# Mutating a minibinder against sigma factor sigM

The target is the RNA polymerase sigma factor sigM from Lachnospiraceae.

Target sequence: MQKNTPLETMYMEYANTVKHFLISLCGNFDLAEDLTQETFYQAYKSAHHYNGNCKISVWLCQIAKHLYFDYLKKEKHKTTVGIEHLESFEAVNNQGNLEDTYLIKEETKELLSALRQVKHPYGQVFWLRAYEEMSFKEIGEIFDKSENWARVNYFRAKTKIRKVIEDENNM

Starting binder sequence: MSYREQYKEIRDKVIKILSNAKVDSEEFKRDLKELKELHKEGGVSFEIVRRLAFIIGDEEIIKELLSLVEDLSILRAKIMLYES

Backbone model:
């Protein structure tokens, strides 16, 4: 690490993890890209504070979460009508369907759509468990909650996501 | 083909791509060995796959491996939703 830039090493290994987590929070590809870059910049500035008590991916997702909520607070100052609940996903209405997303499988689109339809934290908890292979303890750490909280919310998320998928198939 | 069978097929493909890479790096060899041991137990580490892809450094191989990791994550999600 001392021979390679710390920022380059972290980015190479973790950028996709951070980006996908941010997409699950905001549902906007361009915003998620901007916040990903900011996450790694903040991580670089505060790298000496990282003490190894958790995985780097957990630490980065904590920074990313804080940056997203800070972004929402700034947007609230621009308009008092636009953002009334910081944990709400209501402010994001368009998907950044950039050229790279045109190749997403139909079943993948259905899952992503279902994950965005359930309230926070359900989509994020499920995604971190399924996609990033994080333990319930690690997921709890990202959200400043217990392992049991993560476990309960994961199983609730499964039920809610199944229901959304079933309702879409019955239409 | 079942989600579990598709998952195994893609895990096999990831190992094949990584094993065919010509990388002269002790880090690569060590991590690939760990990934192969996980594979024998039916598992995979997405973190290790991504790290190895970037050590290889070939843009087309990186794109292919990252796409396969995305496929694995979706299949894992479906297995977790429907095969518990």

All structures here are computed models, and all binding outcomes are predictions drawn from them, not measurements.

## Step 1: Ser45→Pro, Arg50→Asn, Ala77→Arg

Of the starting design and this variant, the better predicted binder is by far the starting design, which remains the incumbent. The variant cannot be placed reliably, so any explanation is inference. Binder Asn50 lacks the charge that paired arginine with target Glu132, and Arg77 brings a long, charged side chain to where alanine met the target's hydrophobic Phe126.

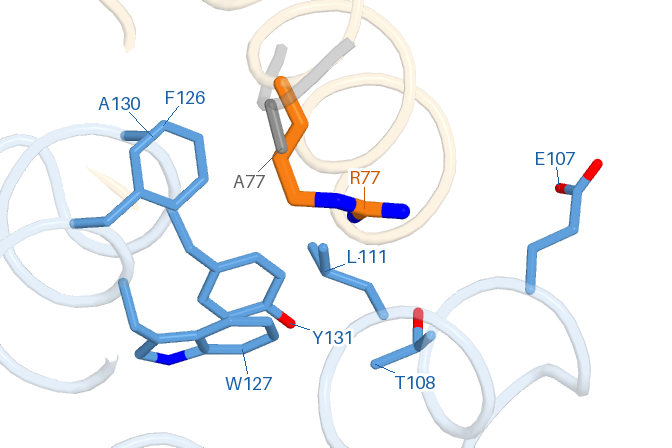
Ala77→Arg near target Leu111, Phe126 and Trp127, with the old side chain gray, the new one orange and target residues blue. The close-ups each come from a single predicted structure, whose polar contacts are dashed; only those that persist from model to model count as bonds in the text.

## Step 2: Phe46→Tyr, Tyr82→Arg

These mutations yield a binder predicted to be about as tight as the incumbent, which stays. In binder helix 3, Tyr46 still touches target Glu133 but loses a backbone hydrogen bond to it and the contact with Tyr131. Binder Tyr82 only grazed the target, so arginine's lack of contact probably costs little.

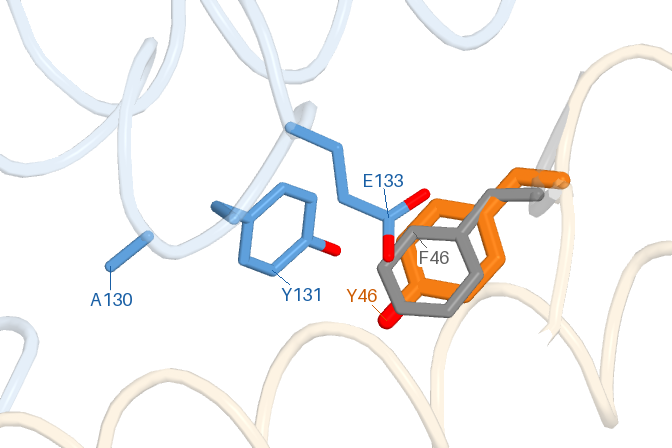
Phe46→Tyr beside target Ala130, Tyr131 and Glu133.

## Step 3: Glu47→Ala, Ala77→Val

This pair seems to leave predicted affinity about where it was, and is not kept. Binder Ala47 rests against target Tyr14. In helix 4, the larger Val77 reaches target Leu111, Ala130 and Tyr131 as well as Phe126. The contacts do not explain why this fuller packing brings no gain.

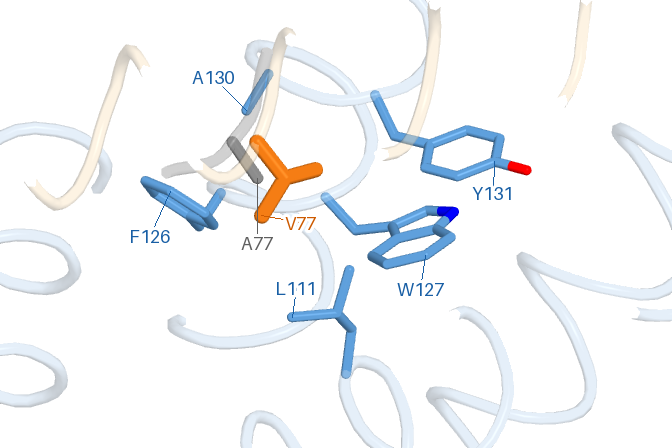
Ala77→Val among target Leu111, Phe126, Ala130 and Tyr131.

## Step 4: Asp71→Glu, Ile74→Val

Between this variant and the incumbent, neither is clearly the better predicted binder, so the incumbent stands. Binder Glu71 keeps its charge but loses the salt bridge to target Lys105, while Val74 touches target Glu107 as well as Thr108. Small gains and losses may cancel.

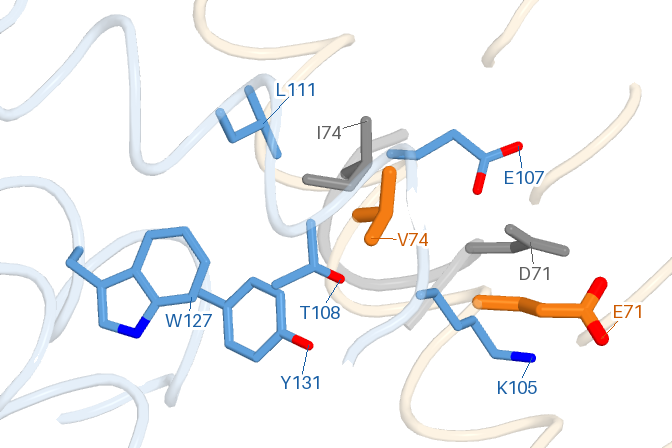
Ile74→Val and Asp71→Glu near target Lys105, Glu107 and Thr108.

## Step 5: Asp71→Glu, Ser73→Leu, Ile74→Leu

These helix 4 mutations give a looser predicted binder and are dropped. This time Glu71 keeps the bridge to target Lys105. Binder Leu73 meets target Tyr131 as serine did, and Leu74 shifts from target Thr108 to Glu107. Extra bulk at 73 may be unwelcome, but the contacts show no clear cause.

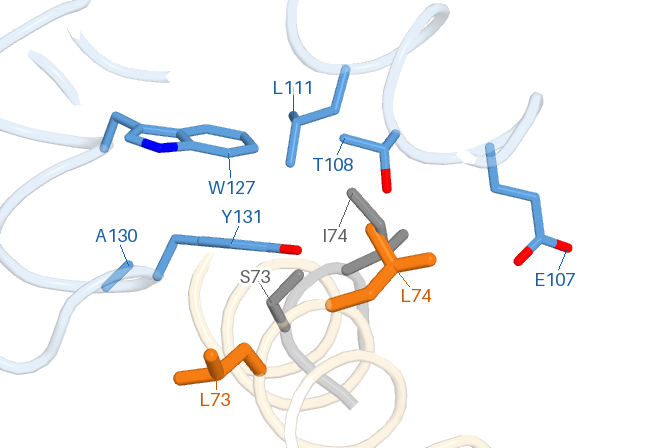
Ile74→Leu and Ser73→Leu near target Glu107, Thr108 and Tyr131.

## Step 6: Phe54→Leu, Leu81→Ile

Computed affinity appears little changed by these mutations, and the incumbent stays. Binder Leu54 retains contact with target Met12. Binder Ile81 still lies against target Phe126 and Ile161, trading Lys158 for Ile165. Both sites seem to tolerate a similar hydrophobic side chain.

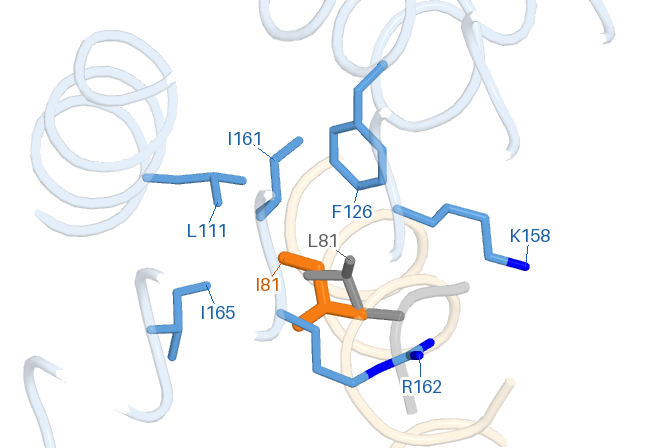
Leu81→Ile among target Phe126, Lys158, Ile161 and Ile165.

## Step 7: Arg51→Glu, Glu70→Ser, Lys78→Met

Of this variant and the incumbent, the incumbent is predicted to bind better and is retained. Binder Glu51 puts a negative charge beside target Glu13, and Met78 exchanges a salt bridge with target Glu107 for packing. Both plausibly suit these acidic sites poorly. Binder position 70 makes only glancing contact in either model.

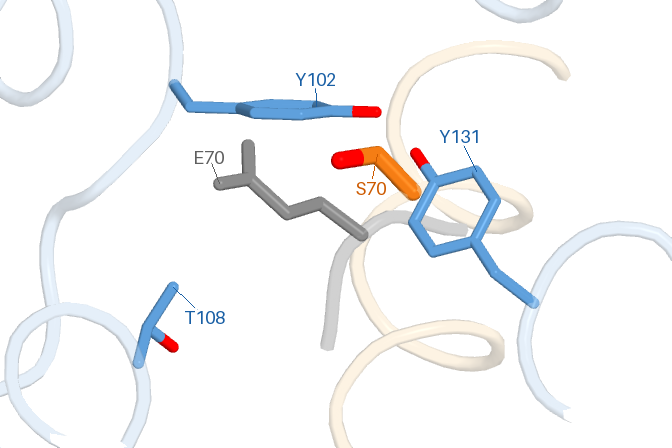
Glu70→Ser near target Tyr102, Thr108 and Tyr131.

## Step 8: Val44→Trp, Ser73→Gly

With this pair, the binder is predicted to be tighter, and it becomes the incumbent. The binder's loop residue 44 only brushes target Glu133, before and after. Binder Gly73 has less contact with target Tyr131 than serine had. Removing a side chain may let helix 4 settle better, though neither mutation is tested alone.

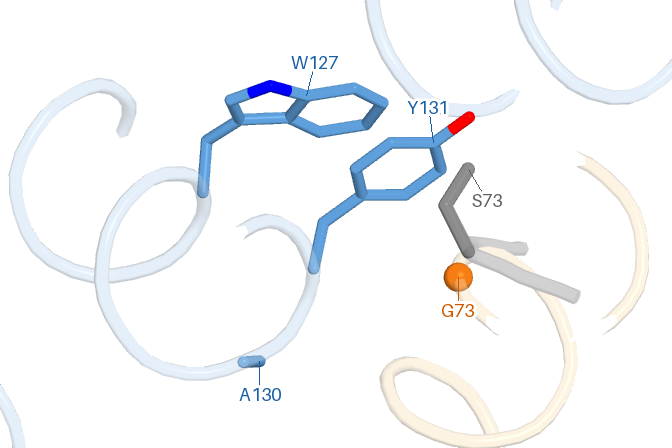
Ser73→Gly opposite target Trp127, Ala130 and Tyr131.

## Step 9: Phe54→Lys, Glu70→Leu

It would seem that these mutations leave predicted affinity far lower, and they are discarded. No reliable complex emerges. In the new incumbent, Glu70 hydrogen-bonds to target Thr108 and the Lys105 backbone, which a leucine side chain cannot do. Binder Lys54 also puts charge where a ring covered target Met12. Either could be responsible.

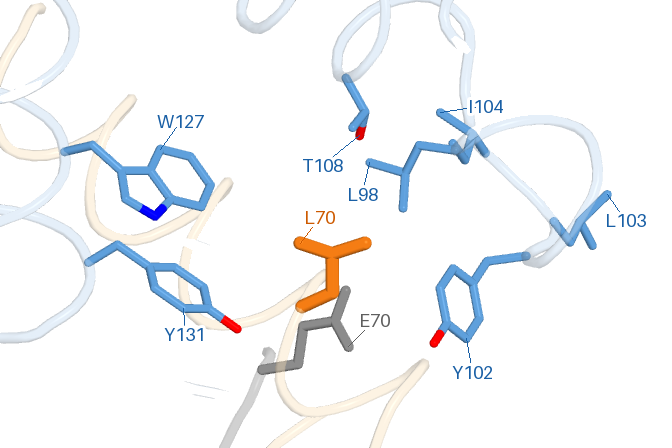
Glu70→Leu near target Tyr102, Ile104 and Thr108.

## Step 10: Lys63→Glu, Arg76→Trp, Leu81→Thr

Set against this variant, the incumbent is much the better predicted binder and stays. The variant's placement is uncertain. Binder Trp76 cannot reproduce arginine's salt bridge with target Glu133, and the small, polar Thr81 probably covers target Phe126 and Ile161 less well than leucine. Binder Lys63 had little contact to lose.

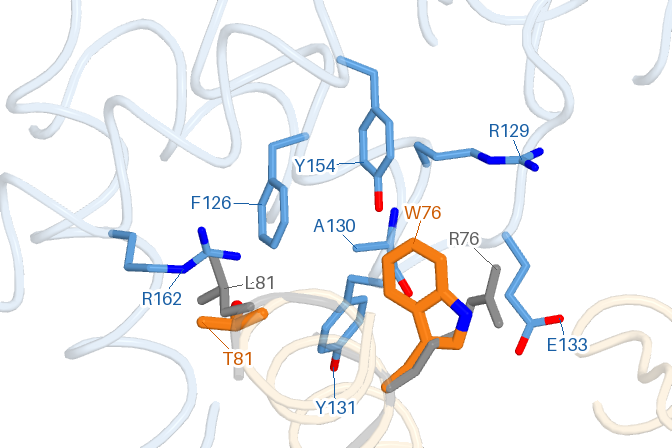
Arg76→Trp and Leu81→Thr near target Phe126, Glu133 and Arg162, with the variant laid onto the incumbent's pose.

## Step 11: Phe54→Met, Asp71→Gln, Gly73→Trp

This trio produces a far looser binder in the prediction and is rejected. Binder Met54 keeps the same neighbors, but Gln71 loses the bridge to target Lys105. Binder Trp73 spreads across target Leu111, Trp127 and nearby residues, while binder Ser67 and Glu70 lose their hydrogen bonds to Lys105. The large ring may gain contacts by displacing its own helix.

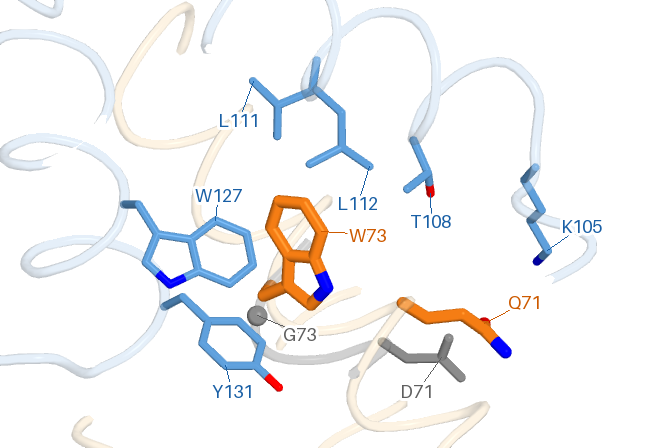
Gly73→Trp and Asp71→Gln near target Lys105, Leu111, Trp127 and Tyr131.

## Step 12: Tyr7→Arg, Arg50→His, Gly57→Leu

Modeled affinity appears lower with these mutations, so none is kept. In binder helix 1, Arg7 loses tyrosine's hydrogen bond to target Glu133. In helix 3, the shorter His50 scarcely reaches target Glu13, where arginine rested. The binder's loop residue Leu57 adds no lasting contact that might compensate.

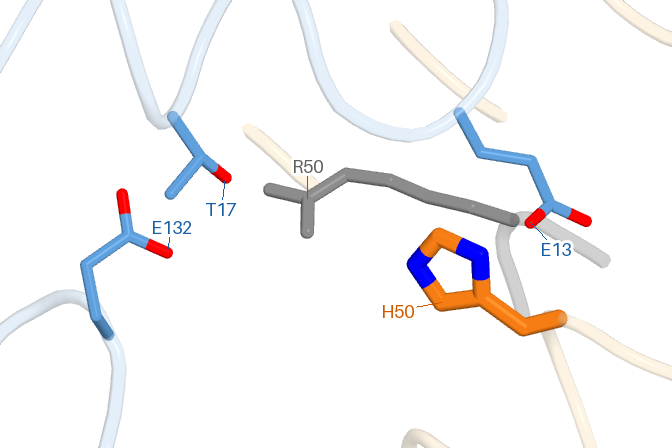
Arg50→His near target Glu13, Thr17 and Glu132.

## Step 13: Glu47→Gln, Gly57→Val, Ala77→Val

Of the incumbent and this variant, the better predicted binder is the variant, which takes over. Binder Val77 extends from target Phe126 to Leu111, Trp127, Ala130 and Tyr131. Binder Gln47 stays against target Tyr14 without placing a like charge near Glu13, and Val57 has no stable partner. Val77 brought no net gain in step 3, so any benefit may depend on its companions.

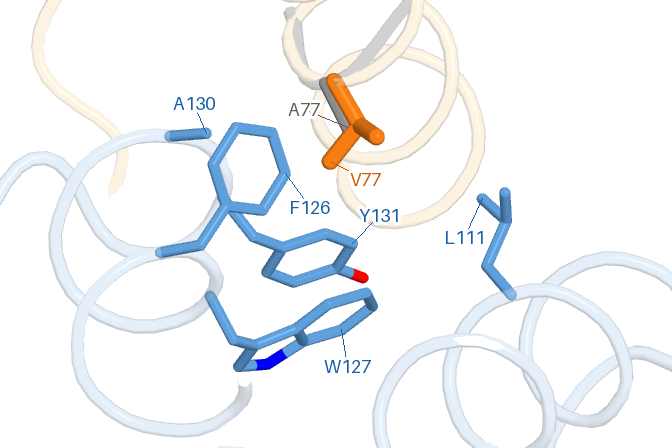
Ala77→Val among target Leu111, Phe126, Trp127, Ala130 and Tyr131.

## Step 14: Lys63→Asn, Val77→Ser

The binder carrying this pair is predicted to be looser, and the incumbent holds. Binder position 63 has no steady contact either way, whereas Ser77 retains only Phe126 from the target's hydrophobic patch. The small, polar serine is therefore the likelier cause.

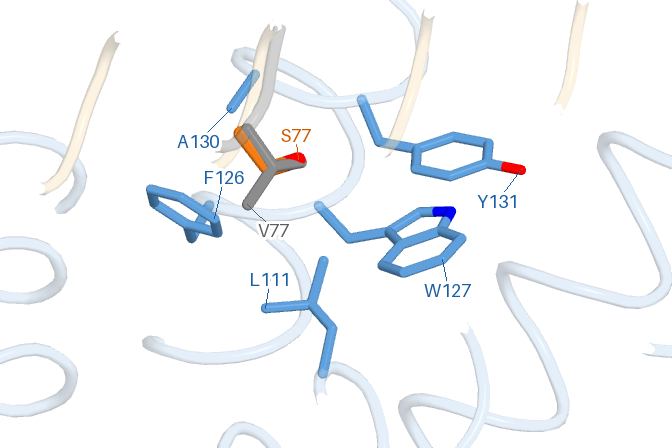
Val77→Ser facing target Leu111, Phe126 and Trp127.

## Step 15: Phe54→Tyr, Gly73→Ser

These mutations seem to leave expected affinity far lower, and both are dropped. Binder Tyr54 gains hydrogen bonds to the backbone of target Met12 and Glu13 but leaves Tyr102. Binder Ser73 presses on target Tyr131 again, while Val77 loses target Trp127. Either added hydroxyl group could disturb a close fit.

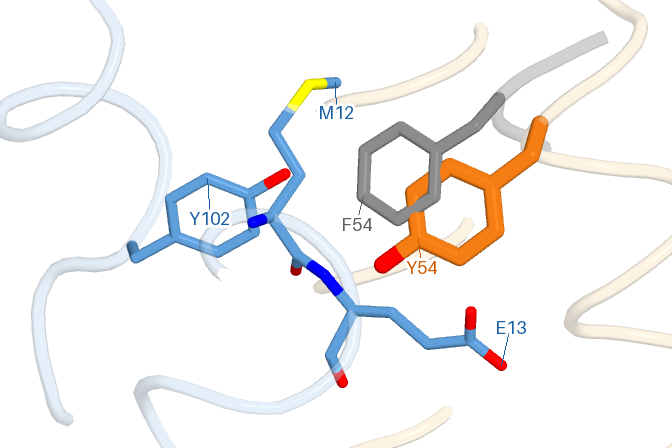
Phe54→Tyr beside target Met12, Glu13 and Tyr102.

## Step 16: Trp44→Thr, Gln47→Glu, Lys63→Asn

Between this variant and the incumbent, the variant is predicted to bind better and is carried forward. Binder Thr44 and Asn63 make no persistent target contact, and the restored Glu47 lies against target Tyr14 as glutamine did. Binder Arg76 even loses a hydrogen bond to the backbone of target Ala130. These contacts do not explain the gain.

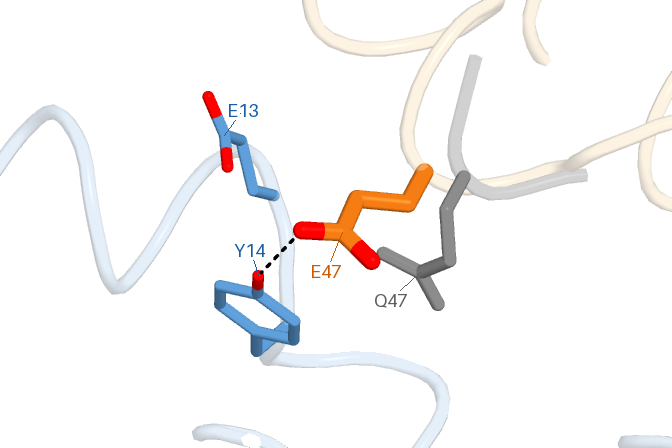
Gln47→Glu beside target Glu13 and Tyr14.

## Step 17: Ser67→Trp, Ile74→His, Arg76→Met

These helix 4 mutations result in a far looser predicted binder and are not kept. Binder Trp67 gives up hydrogen bonds to target Lys105, and Met76 loses the bridge to target Glu133 and a hydrogen bond to the Tyr131 backbone. Binder His74 keeps isoleucine's neighbors, but Lys78 loses its bridge to target Glu107. The missing polar links probably account for the fall.

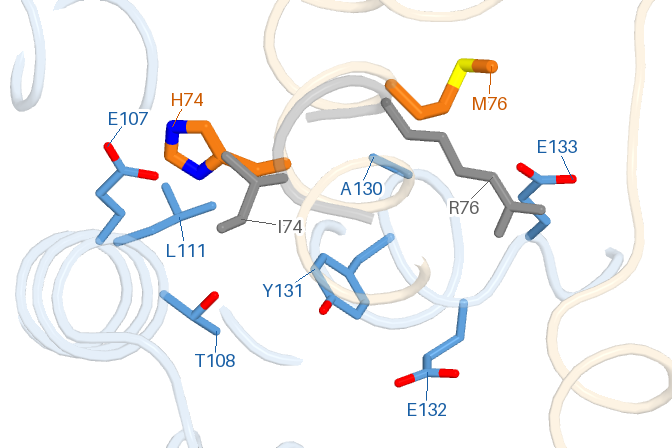
Ile74→His and Arg76→Met near target Glu107, Leu111, Tyr131 and Glu133.

## The resulting design and what sigM favors

The best design comes from step 16 and carries Val44→Thr, Gly57→Val, Lys63→Asn, Ser73→Gly and Ala77→Val. It is predicted to bind far better than the start, with a confidently modeled interface.

Final sequence: MSYREQYKEIRDKVIKILSNAKVDSEEFKRDLKELKELHKEGGTSFEIVRRLAFIIVDEEIINELLSLVEDLGILRVKIMLYES

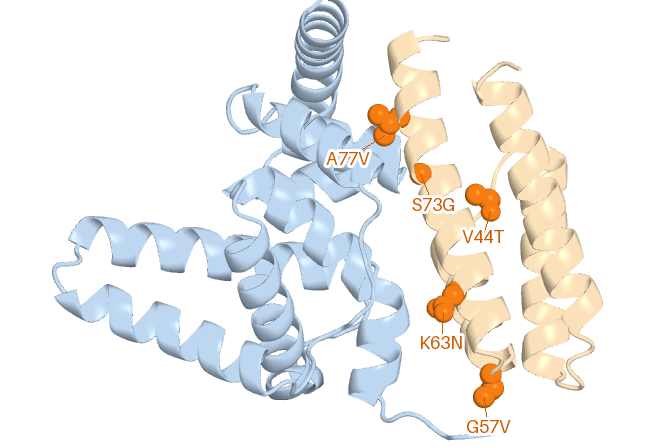
The final complex, with the target pale blue, the binder pale orange and side chains that differ from the start as orange spheres.

Because mutations came in groups, preferences at single positions are inferences. The predictions favor a hydrophobic face on binder helix 4: Ile74 against target Leu111, Val77 in the patch around target Phe126 and Trp127, and leucine or isoleucine at 81 against target Ile161, with glycine leaving room at 73.

Around that face, they favor polar partners: binder Ser67, Glu70 and Asp71 for target Lys105, Arg76 for target Glu133, and Lys78 for target Glu107. On helix 3, they favor Arg50 and Arg51 near target Glu13, and phenylalanine or leucine at 54 against target Met12.

They disfavor bulk at binder position 73, polar or charged side chains at 54, 77 and 81, and trading established salt bridges or hydrogen bonds for extra packing.